User: The target is CRISPR-associated endoribonuclease Cas2 2 from Thermoprotei, and the binder is an antibody Fv.

Target sequence: MKLLVVYDVSDDSKRNKLANNLKKLGLERIQRSAFEGDIDSQRVKDLVRVVKLIVDTNTDIVHIIPLGIRDWERRIVIGREGLEEWLV

Starting heavy and light chains: VH: EVQLVQSGAEVKKPGSSVKVSCKASGGTSERSESSWVRQAPGQGLEWMGVIHYLNGQINYAQKFQGRVTITADESTSTAYMELSSLRSEDTAVYYCARSYYNLELSEYVTYWGQGTLVTVSS VL: NFMLTQPHSVSESPGKTVTISCTRSSGSLPWWSVQWYQQRPGSAPTTVIYDDSKRASGVPDRFSGSIDSSSNSASLTISGLKTEDEADYYCQSEAINVPISVFGGGTKLTVL

Backbone model:
Amino acid sequence: MKLLVVYDVSDDSKRNKLANNLKKLGLERIQRSAFEGDIDSQRVKDLVRVVKLIVDTNTDIVHIIPLGIRDWERRIVIGREGLEEWLV
Amino acid sequence: EVQLVQSGAEVKKPGSSVKVSCKASGGTSERSESSWVRQAPGQGLEWMGVIHYLNGQINYAQKFQGRVTITADESTSTAYMELSSLRSEDTAVYYCARSYYNLELSEYVTYWGQGTLVTVSS
Amino acid sequence: NFMLTQPHSVSESPGKTVTISCTRSSGSLPWWSVQWYQQRPGSAPTTVIYDDSKRASGVPDRFSGSIDSSSNSASLTISGLKTEDEADYYCQSEAINVPISVFGGGTKLTVL
Repeated sequence: MKLLVVYDVSDDSKRNKLANNLKKLGLERIQRSAFEGDIDSQRVKDLVRVVKLIVDTNTDIVHIIPLGIRDWERRIVIGREGLEEWLV
Repeated sequence: EVQLVQSGAEVKKPGSSVKVSCKASGGTSERSESSWVRQAPGQGLEWMGVIHYLNGQINYAQKFQGRVTITADESTSTAYMELSSLRSEDTAVYYCARSYYNLELSEYVTYWGQGTLVTVSS
Repeated sequence: NFMLTQPHSVSESPGKTVTISCTRSSGSLPWWSVQWYQQRPGSAPTTVIYDDSKRASGVPDRFSGSIDSSSNSASLTISGLKTEDEADYYCQSEAINVPISVFGGGTKLTVL
């Protein structure tokens, strides 16, 4: 299942913890507060649990968006070539 | 292995408060949570609330909002649940449960305390 | 926000198979995480199944859990029933967006 995870987490420490755990789940950063990747149904449960453990549901927001492969392939990326270090 | 030991049985009068303790031994992890669950005589399990140790967030069931207070002292690995304005319907066995999460193994392990009988009678 | 509905009781003979259902009144699929607990008379609950289908440590493989998205339900299946399986069984789940939990009403299993 392809997932897009986007978030707005105000506390820097919590935001860094979230990003590190998204990487551990096999997701890759595509922007400062956005990750994408293919994960199975058990890892989706792990993702939801980790988000709930880290974020404050009163002040933070996380969107976990399932995508079709075709929708992902049709995405348009506009920006500077050479953001490889930032995005990889 | 984690063991949860709860405080002893209590008899209370209507209108009073009760505070039940739950001490964990054997394991500590910030990737864990303590839940409080009660069971009235002959009835099912009823979730009361949770404290998550990683982010410190506390959530209560709507039914108990305003009457229940969940706290913890991590230096002693002890969780507390206080229920105020007691009435006869609050007579129940009160359980603590502590769940530990391991991301690497995709494991979610829950341990239960022995239960604490609270009797509310006039 | 939601309720979990279980049958009040089920019964079956030793050696047979029983299935206990747990139906969620509302909420989105497929993001369920359903736990199953066993409670013998006079004892604290113990975990049988977590995350829909994973057995807790020490639980025999004759216990299994599953989800049916089309009916918004979970099932605990016990094959090769033994008299020691006679207990109350509870399903439990969390709301997807907040850490609020709900238990089902419980099912008394009788092994005849």

What is the site like?

Reply: It is a mostly helical surface with an adjoining loop, where many lysines and arginines mix with hydrophobic and a few acidic side chains. Every structure and outcome here is computed rather than measured. Residues are numbered sequentially along each chain, not by an antibody scheme.

User: What happens on swapping light glutamate 94 to leucine?

Reply: Light Glu94, in CDR-L3, forms a salt bridge with target Lys52. The swap is strongly disfavored by the calculation. No reliable pose emerges, but leucine cannot pair with a charge, so the missing bridge is a likely cause.

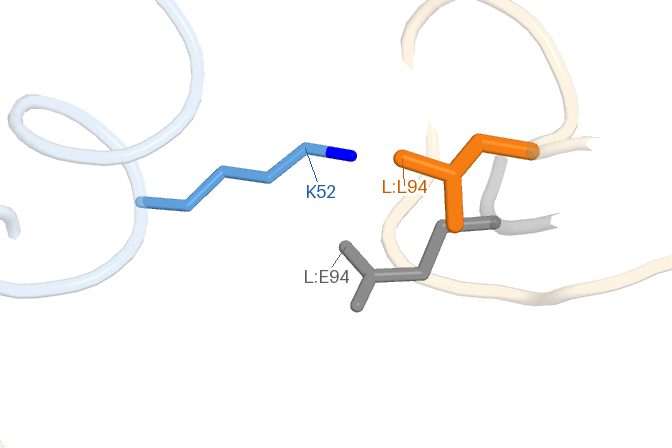
Light glutamate 94 to leucine, with the old side chain in gray, the new one in orange and target Lys52 in blue. Only one of the repeated predictions is pictured each time, with dashes for its possible hydrogen bonds; the discussion ignores those that don't recur across predictions.

User: What about heavy asparagine 55 to serine together with heavy leucine 103 to serine?

Reply: Heavy Asn55, in CDR-H2, hydrogen-bonds to the target backbone at Lys52, Leu53 and Val55. Heavy Leu103, in CDR-H3, rests against target Lys24, Leu25, Asp46 and Val50. This design scores far below the start and cannot be placed with confidence. Serine may be too short for either role, though the two effects cannot be separated.

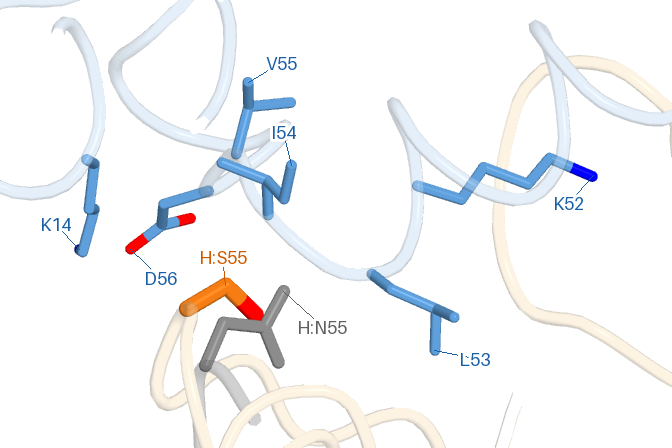
Heavy asparagine 55 to serine, with target Lys52, Leu53, Ile54 and Val55.

User: And light isoleucine 96 to glutamine?

Reply: Light Ile96, in CDR-L3, touches target Val48, and its backbone hydrogen-bonds to target Lys52. Predicted affinity is essentially unchanged, so the start remains the best design so far. Glutamine only grazes Lys52, which suggests that the original contacts contribute little.

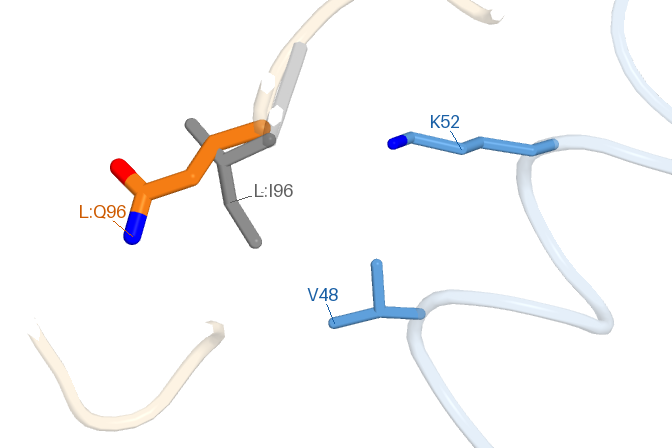
Light isoleucine 96 to glutamine, beside target Val48 and Lys52.

User: How does heavy serine 106 to glycine fare?

Reply: Heavy Ser106, in CDR-H3, lies against target Gln42 and hydrogen-bonds to target Arg43 and Asp46. The modelled interface deteriorates. Glycine hardly reaches Arg43 or Asp46, and light Asp51 and Lys54 lose their hydrogen bonds to Gln42, although the heavy chain gains some packing elsewhere. Removing the hydroxyl probably costs polar contacts and may loosen the loop.

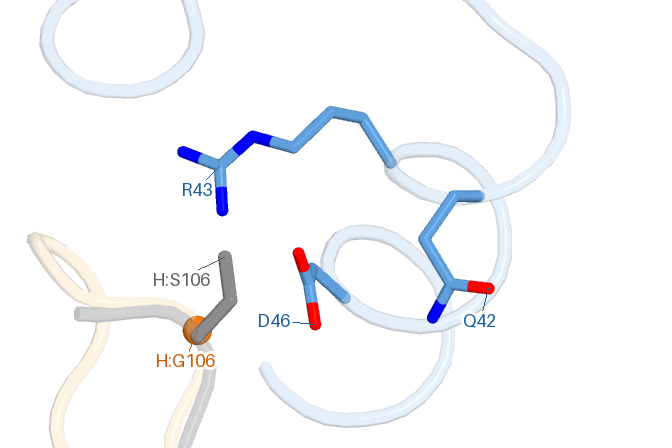
Heavy serine 106 to glycine, with target Gln42, Arg43 and Asp46.

User: Suppose heavy serine 106 to asparagine comes with light tryptophan 32 to aspartate.

Reply: The serine bonds to target Arg43 and Asp46, while light Trp32, in CDR-L1, just brushes target Lys45. Predicted affinity decreases sharply from the start. The asparagine still bonds to Arg43 but merely touches Asp46, and the new aspartate's backbone bonds to Lys45. Farther off, heavy Arg31 loses its hydrogen bond to target Asn21, and heavy Asn55 lets go of target Leu53. The heavy chain may be shifting, but neither swap can be blamed alone.

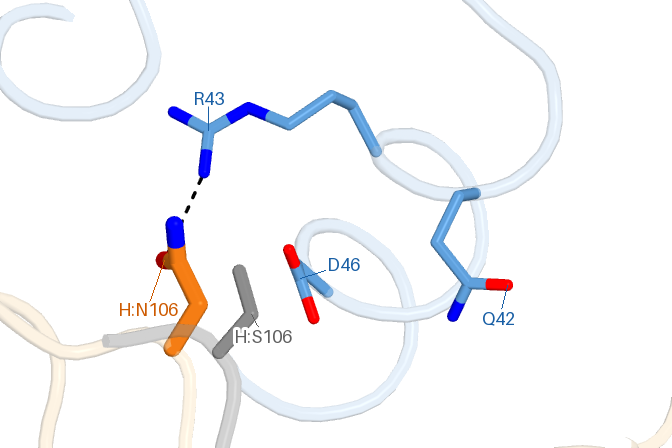
Heavy serine 106 to asparagine, with target Gln42, Arg43 and Asp46.

User: What of heavy glutamine 57 to arginine plus heavy leucine 103 to tryptophan?

Reply: Heavy Gln57, in CDR-H2, hydrogen-bonds to target Thr57, and heavy Leu103 sits by target Lys24 and Leu25. The design scores below the start. Arginine makes only faint contact with target Asp56 and Thr57, while tryptophan lies against target Asn21, Val50 and Leu53. Heavy Asn55 and Tyr101 also lose hydrogen bonds. The bulky ring may displace its neighbors, though the arginine could contribute too.

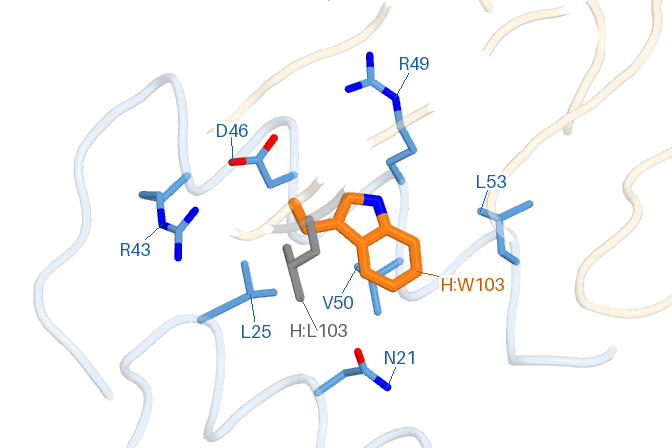
Heavy leucine 103 to tryptophan, among target Asn21, Leu25, Val50 and Leu53.

User: And heavy arginine 31 to phenylalanine with heavy asparagine 55 to arginine?

Reply: Heavy Arg31, in CDR-H1, bonds to target Asn21 near the like charge of target Lys24, and heavy Asn55 holds the target backbone. The calculation strongly disfavors the pair and yields no dependable pose. A long arginine plausibly cannot reproduce asparagine's close backbone bonds, but that swap is not isolated.

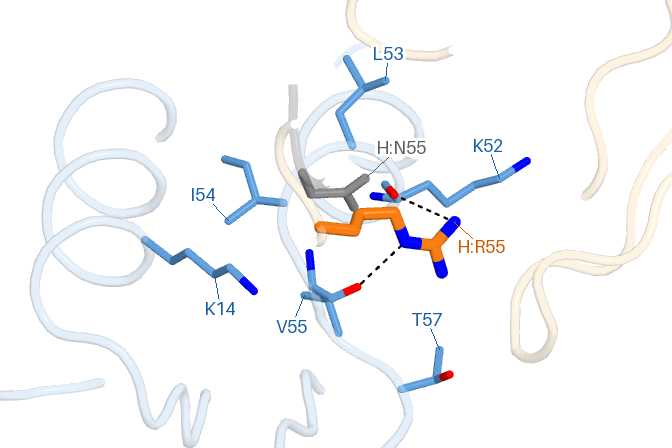
Heavy asparagine 55 to arginine, with target Lys14, Lys52, Leu53 and Val55.

User: What does heavy tyrosine 101 to phenylalanine do?

Reply: Heavy Tyr101, in CDR-H3, lies across target Asp46, Arg49, Val50 and Leu53 and hydrogen-bonds to Asp46. Predicted affinity increases, making this the best design so far. Phenylalanine gives up that bond but stays against Asp46, Arg49 and Leu53. Nearby packing rearranges, and heavy His52 gains a bond to the backbone of target Lys52. This partly hydrophobic patch seems to suit the ring better without its hydroxyl.

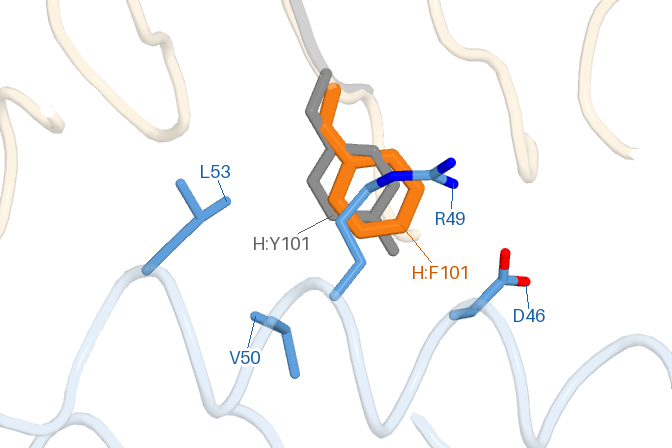
Heavy tyrosine 101 to phenylalanine, with target Asp46, Arg49, Val50 and Leu53.

User: From there, what about heavy phenylalanine 101 to histidine and light glutamate 94 to lysine?

Reply: Heavy Phe101 covers that patch, and light Glu94 still pairs with target Lys52. This scores far below the best design so far, with no trustworthy pose. Lysine would put a positive charge beside Lys52, and histidine makes the ring more polar; either or both could be responsible.

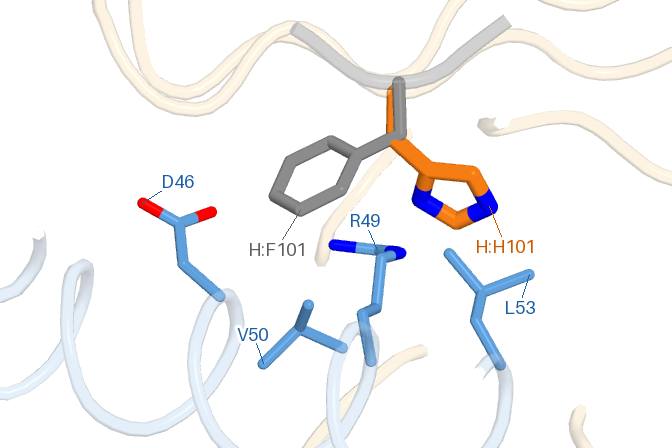
Heavy phenylalanine 101 to histidine, with target Asp46, Arg49, Val50 and Leu53.

User: How about light tryptophan 32 to valine?

Reply: Light Trp32 has only glancing contact with target Lys45. The modelled interface improves, and the swap is carried forward with heavy Phe101. The backbones of light Val32 and Leu29 now bond to Lys45, and light Trp31 moves off target Met1 toward target Ile64, while CDR-H2 loses some contact. A smaller residue may let CDR-L1 settle closer. Aspartate here also makes the backbone bond in the earlier paired design, so that bond alone guarantees nothing.

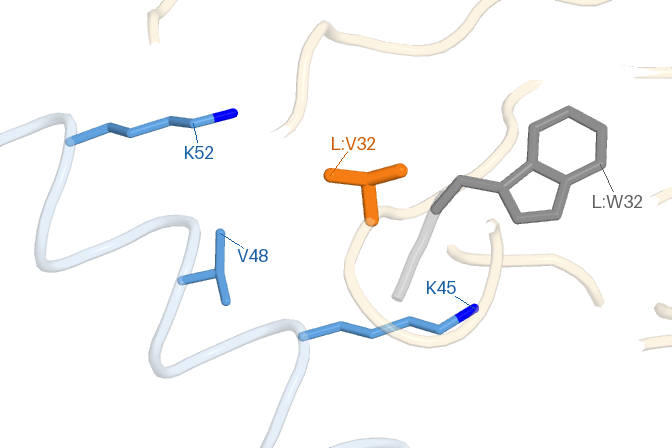
Light tryptophan 32 to valine, near target Lys45, Val48 and Lys52.

User: What follows from light proline 30 to aspartate with light serine 33 to tyrosine?

Reply: Both CDR-L1 residues skim target Lys45, and the serine also skims target Arg49. The pair is favored by the calculation and joins the best design so far. Light Asp30 stays peripheral, whereas light Tyr33 lies along target Lys45, Asp46 and Arg49 and hydrogen-bonds to Asp46 and the backbone of target Gln42. The contacts suggest that the ring fills unused space, but neither swap is tested alone.

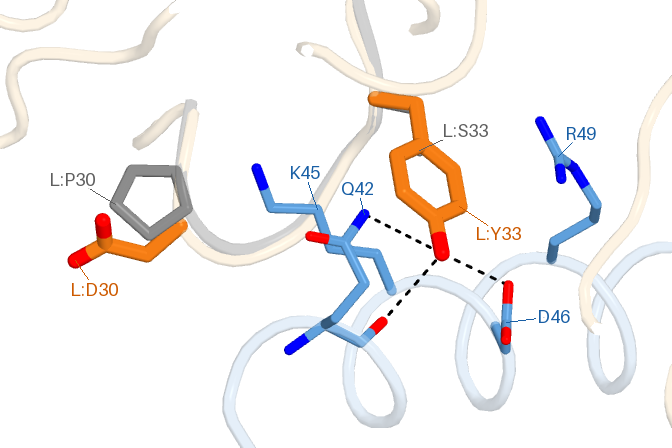
Light serine 33 to tyrosine and light proline 30 to aspartate, with target Gln42, Lys45, Asp46 and Arg49.

User: And heavy phenylalanine 101 to lysine alongside light isoleucine 96 to tyrosine?

Reply: Heavy Phe101 now contacts target Asp46, Arg49, Val50 and Leu53, and the backbone of light Ile96 bonds to target Lys52. Predicted affinity decreases greatly. The lysine finds no stable partner, the tyrosine scarcely meets target Val48 and Lys52, and heavy Asn55 and Leu103 lose packing. Replacing a ring with a positive charge near Arg49 is a plausible cause, though the tyrosine may share the blame.

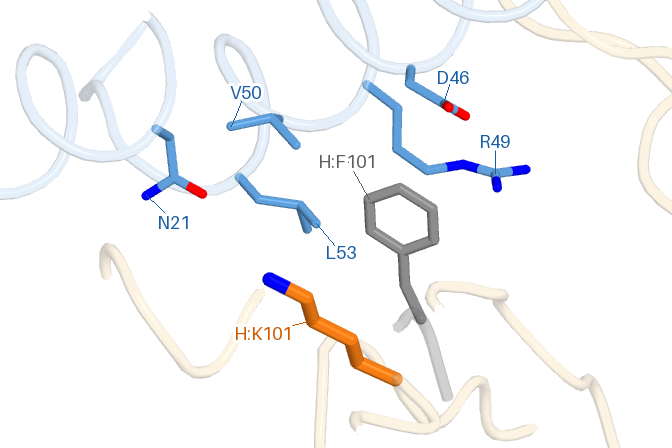
Heavy phenylalanine 101 to lysine, with target Asp46, Arg49, Val50 and Leu53.

User: What about light aspartate 30 to glutamate?

Reply: Light Asp30 only just reaches target Lys45. The design scores about level with the best design so far, so aspartate stays. Glutamate merely brushes target Val44 and Lys45, and the extra length probably matters little at this edge.

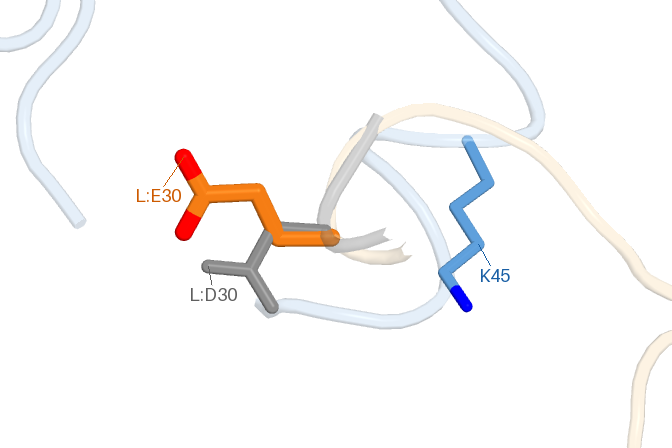
Light aspartate 30 to glutamate, beside target Lys45.

User: How does heavy glutamine 57 to tyrosine compare?

Reply: Heavy Gln57 hydrogen-bonds to target Thr57, including its backbone. Predicted affinity holds about steady, and glutamine is retained. Tyrosine bonds to target Lys14 and leans on target Val55 and Asp56, while heavy Asn55 exchanges some contacts for others. Gains and losses appear to cancel.

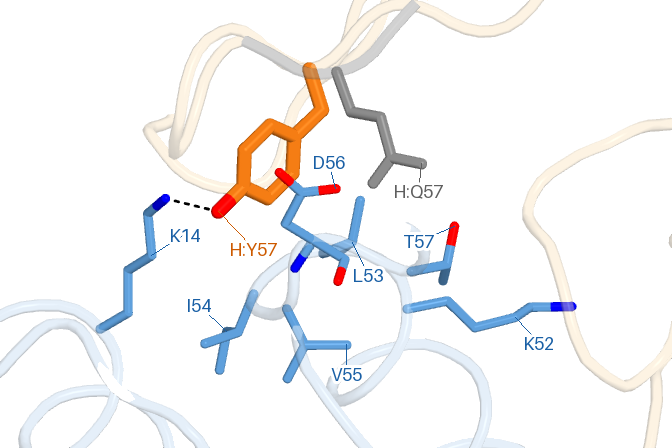
Heavy glutamine 57 to tyrosine, with target Lys14, Val55, Asp56 and Thr57.

User: And light aspartate 52 to glutamine?

Reply: Light Asp52, in CDR-L2, forms a salt bridge with target Lys45. The modelled interface deteriorates severely. Glutamine still touches Lys45 but offers no charge, and the backbone bond from light Val32 to that lysine disappears. The acid probably both balances Lys45 and positions it for CDR-L1.

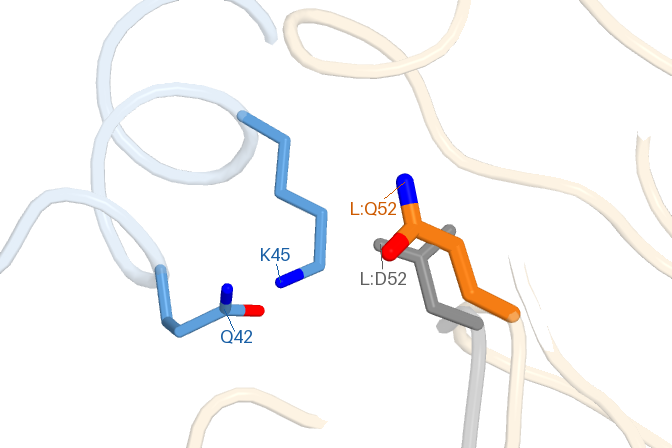
Light aspartate 52 to glutamine, with target Gln42 and Lys45.

User: Which design is best overall?

Reply: It combines heavy tyrosine 101 to phenylalanine with light tryptophan 32 to valine, proline 30 to aspartate and serine 33 to tyrosine. It scores far above the start, and its interface is predicted with confidence.

Its sequences are: VH: EVQLVQSGAEVKKPGSSVKVSCKASGGTSERSESSWVRQAPGQGLEWMGVIHYLNGQINYAQKFQGRVTITADESTSTAYMELSSLRSEDTAVYYCARSYFNLELSEYVTYWGQGTLVTVSS VL: NFMLTQPHSVSESPGKTVTISCTRSSGSLDWVYVQWYQQRPGSAPTTVIYDDSKRASGVPDRFSGSIDSSSNSASLTISGLKTEDEADYYCQSEAINVPISVFGGGTKLTVL

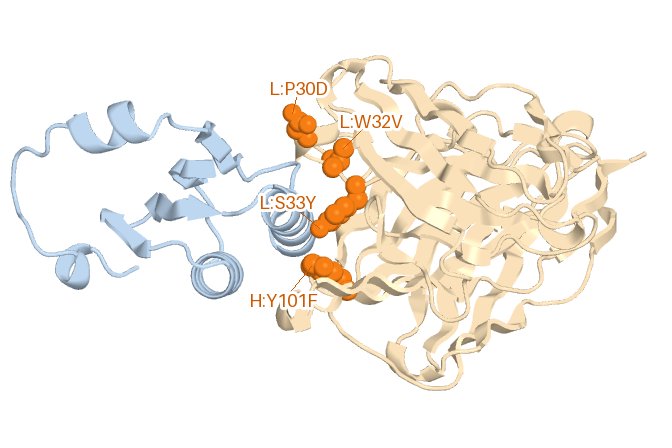
The whole final complex, with the target in pale blue, the binder in pale orange and the side chains that differ from the start as orange spheres.

User: What does this target want from a binder?

Reply: The predictions favor acids facing its lysines: light Asp52 for target Lys45 and light Glu94 for target Lys52. They also favor a nonpolar aromatic ring at heavy 101, serine at heavy 106 to bond with target Asp46, and compact valine over tryptophan at light 32.

Paired swaps give less certain support for tyrosine at light 33, backbone-binding asparagine at heavy 55 and medium-sized, hydrophobic leucine at heavy 103. Light 30, light 96 and heavy 57 each tolerate the swap tested alone there.

The predictions argue against neutralizing those lysine-facing acids or removing the side chain at heavy 106. More tentatively, they discourage polar or positive replacements at heavy 101 and changes of size at heavy 55 and 103.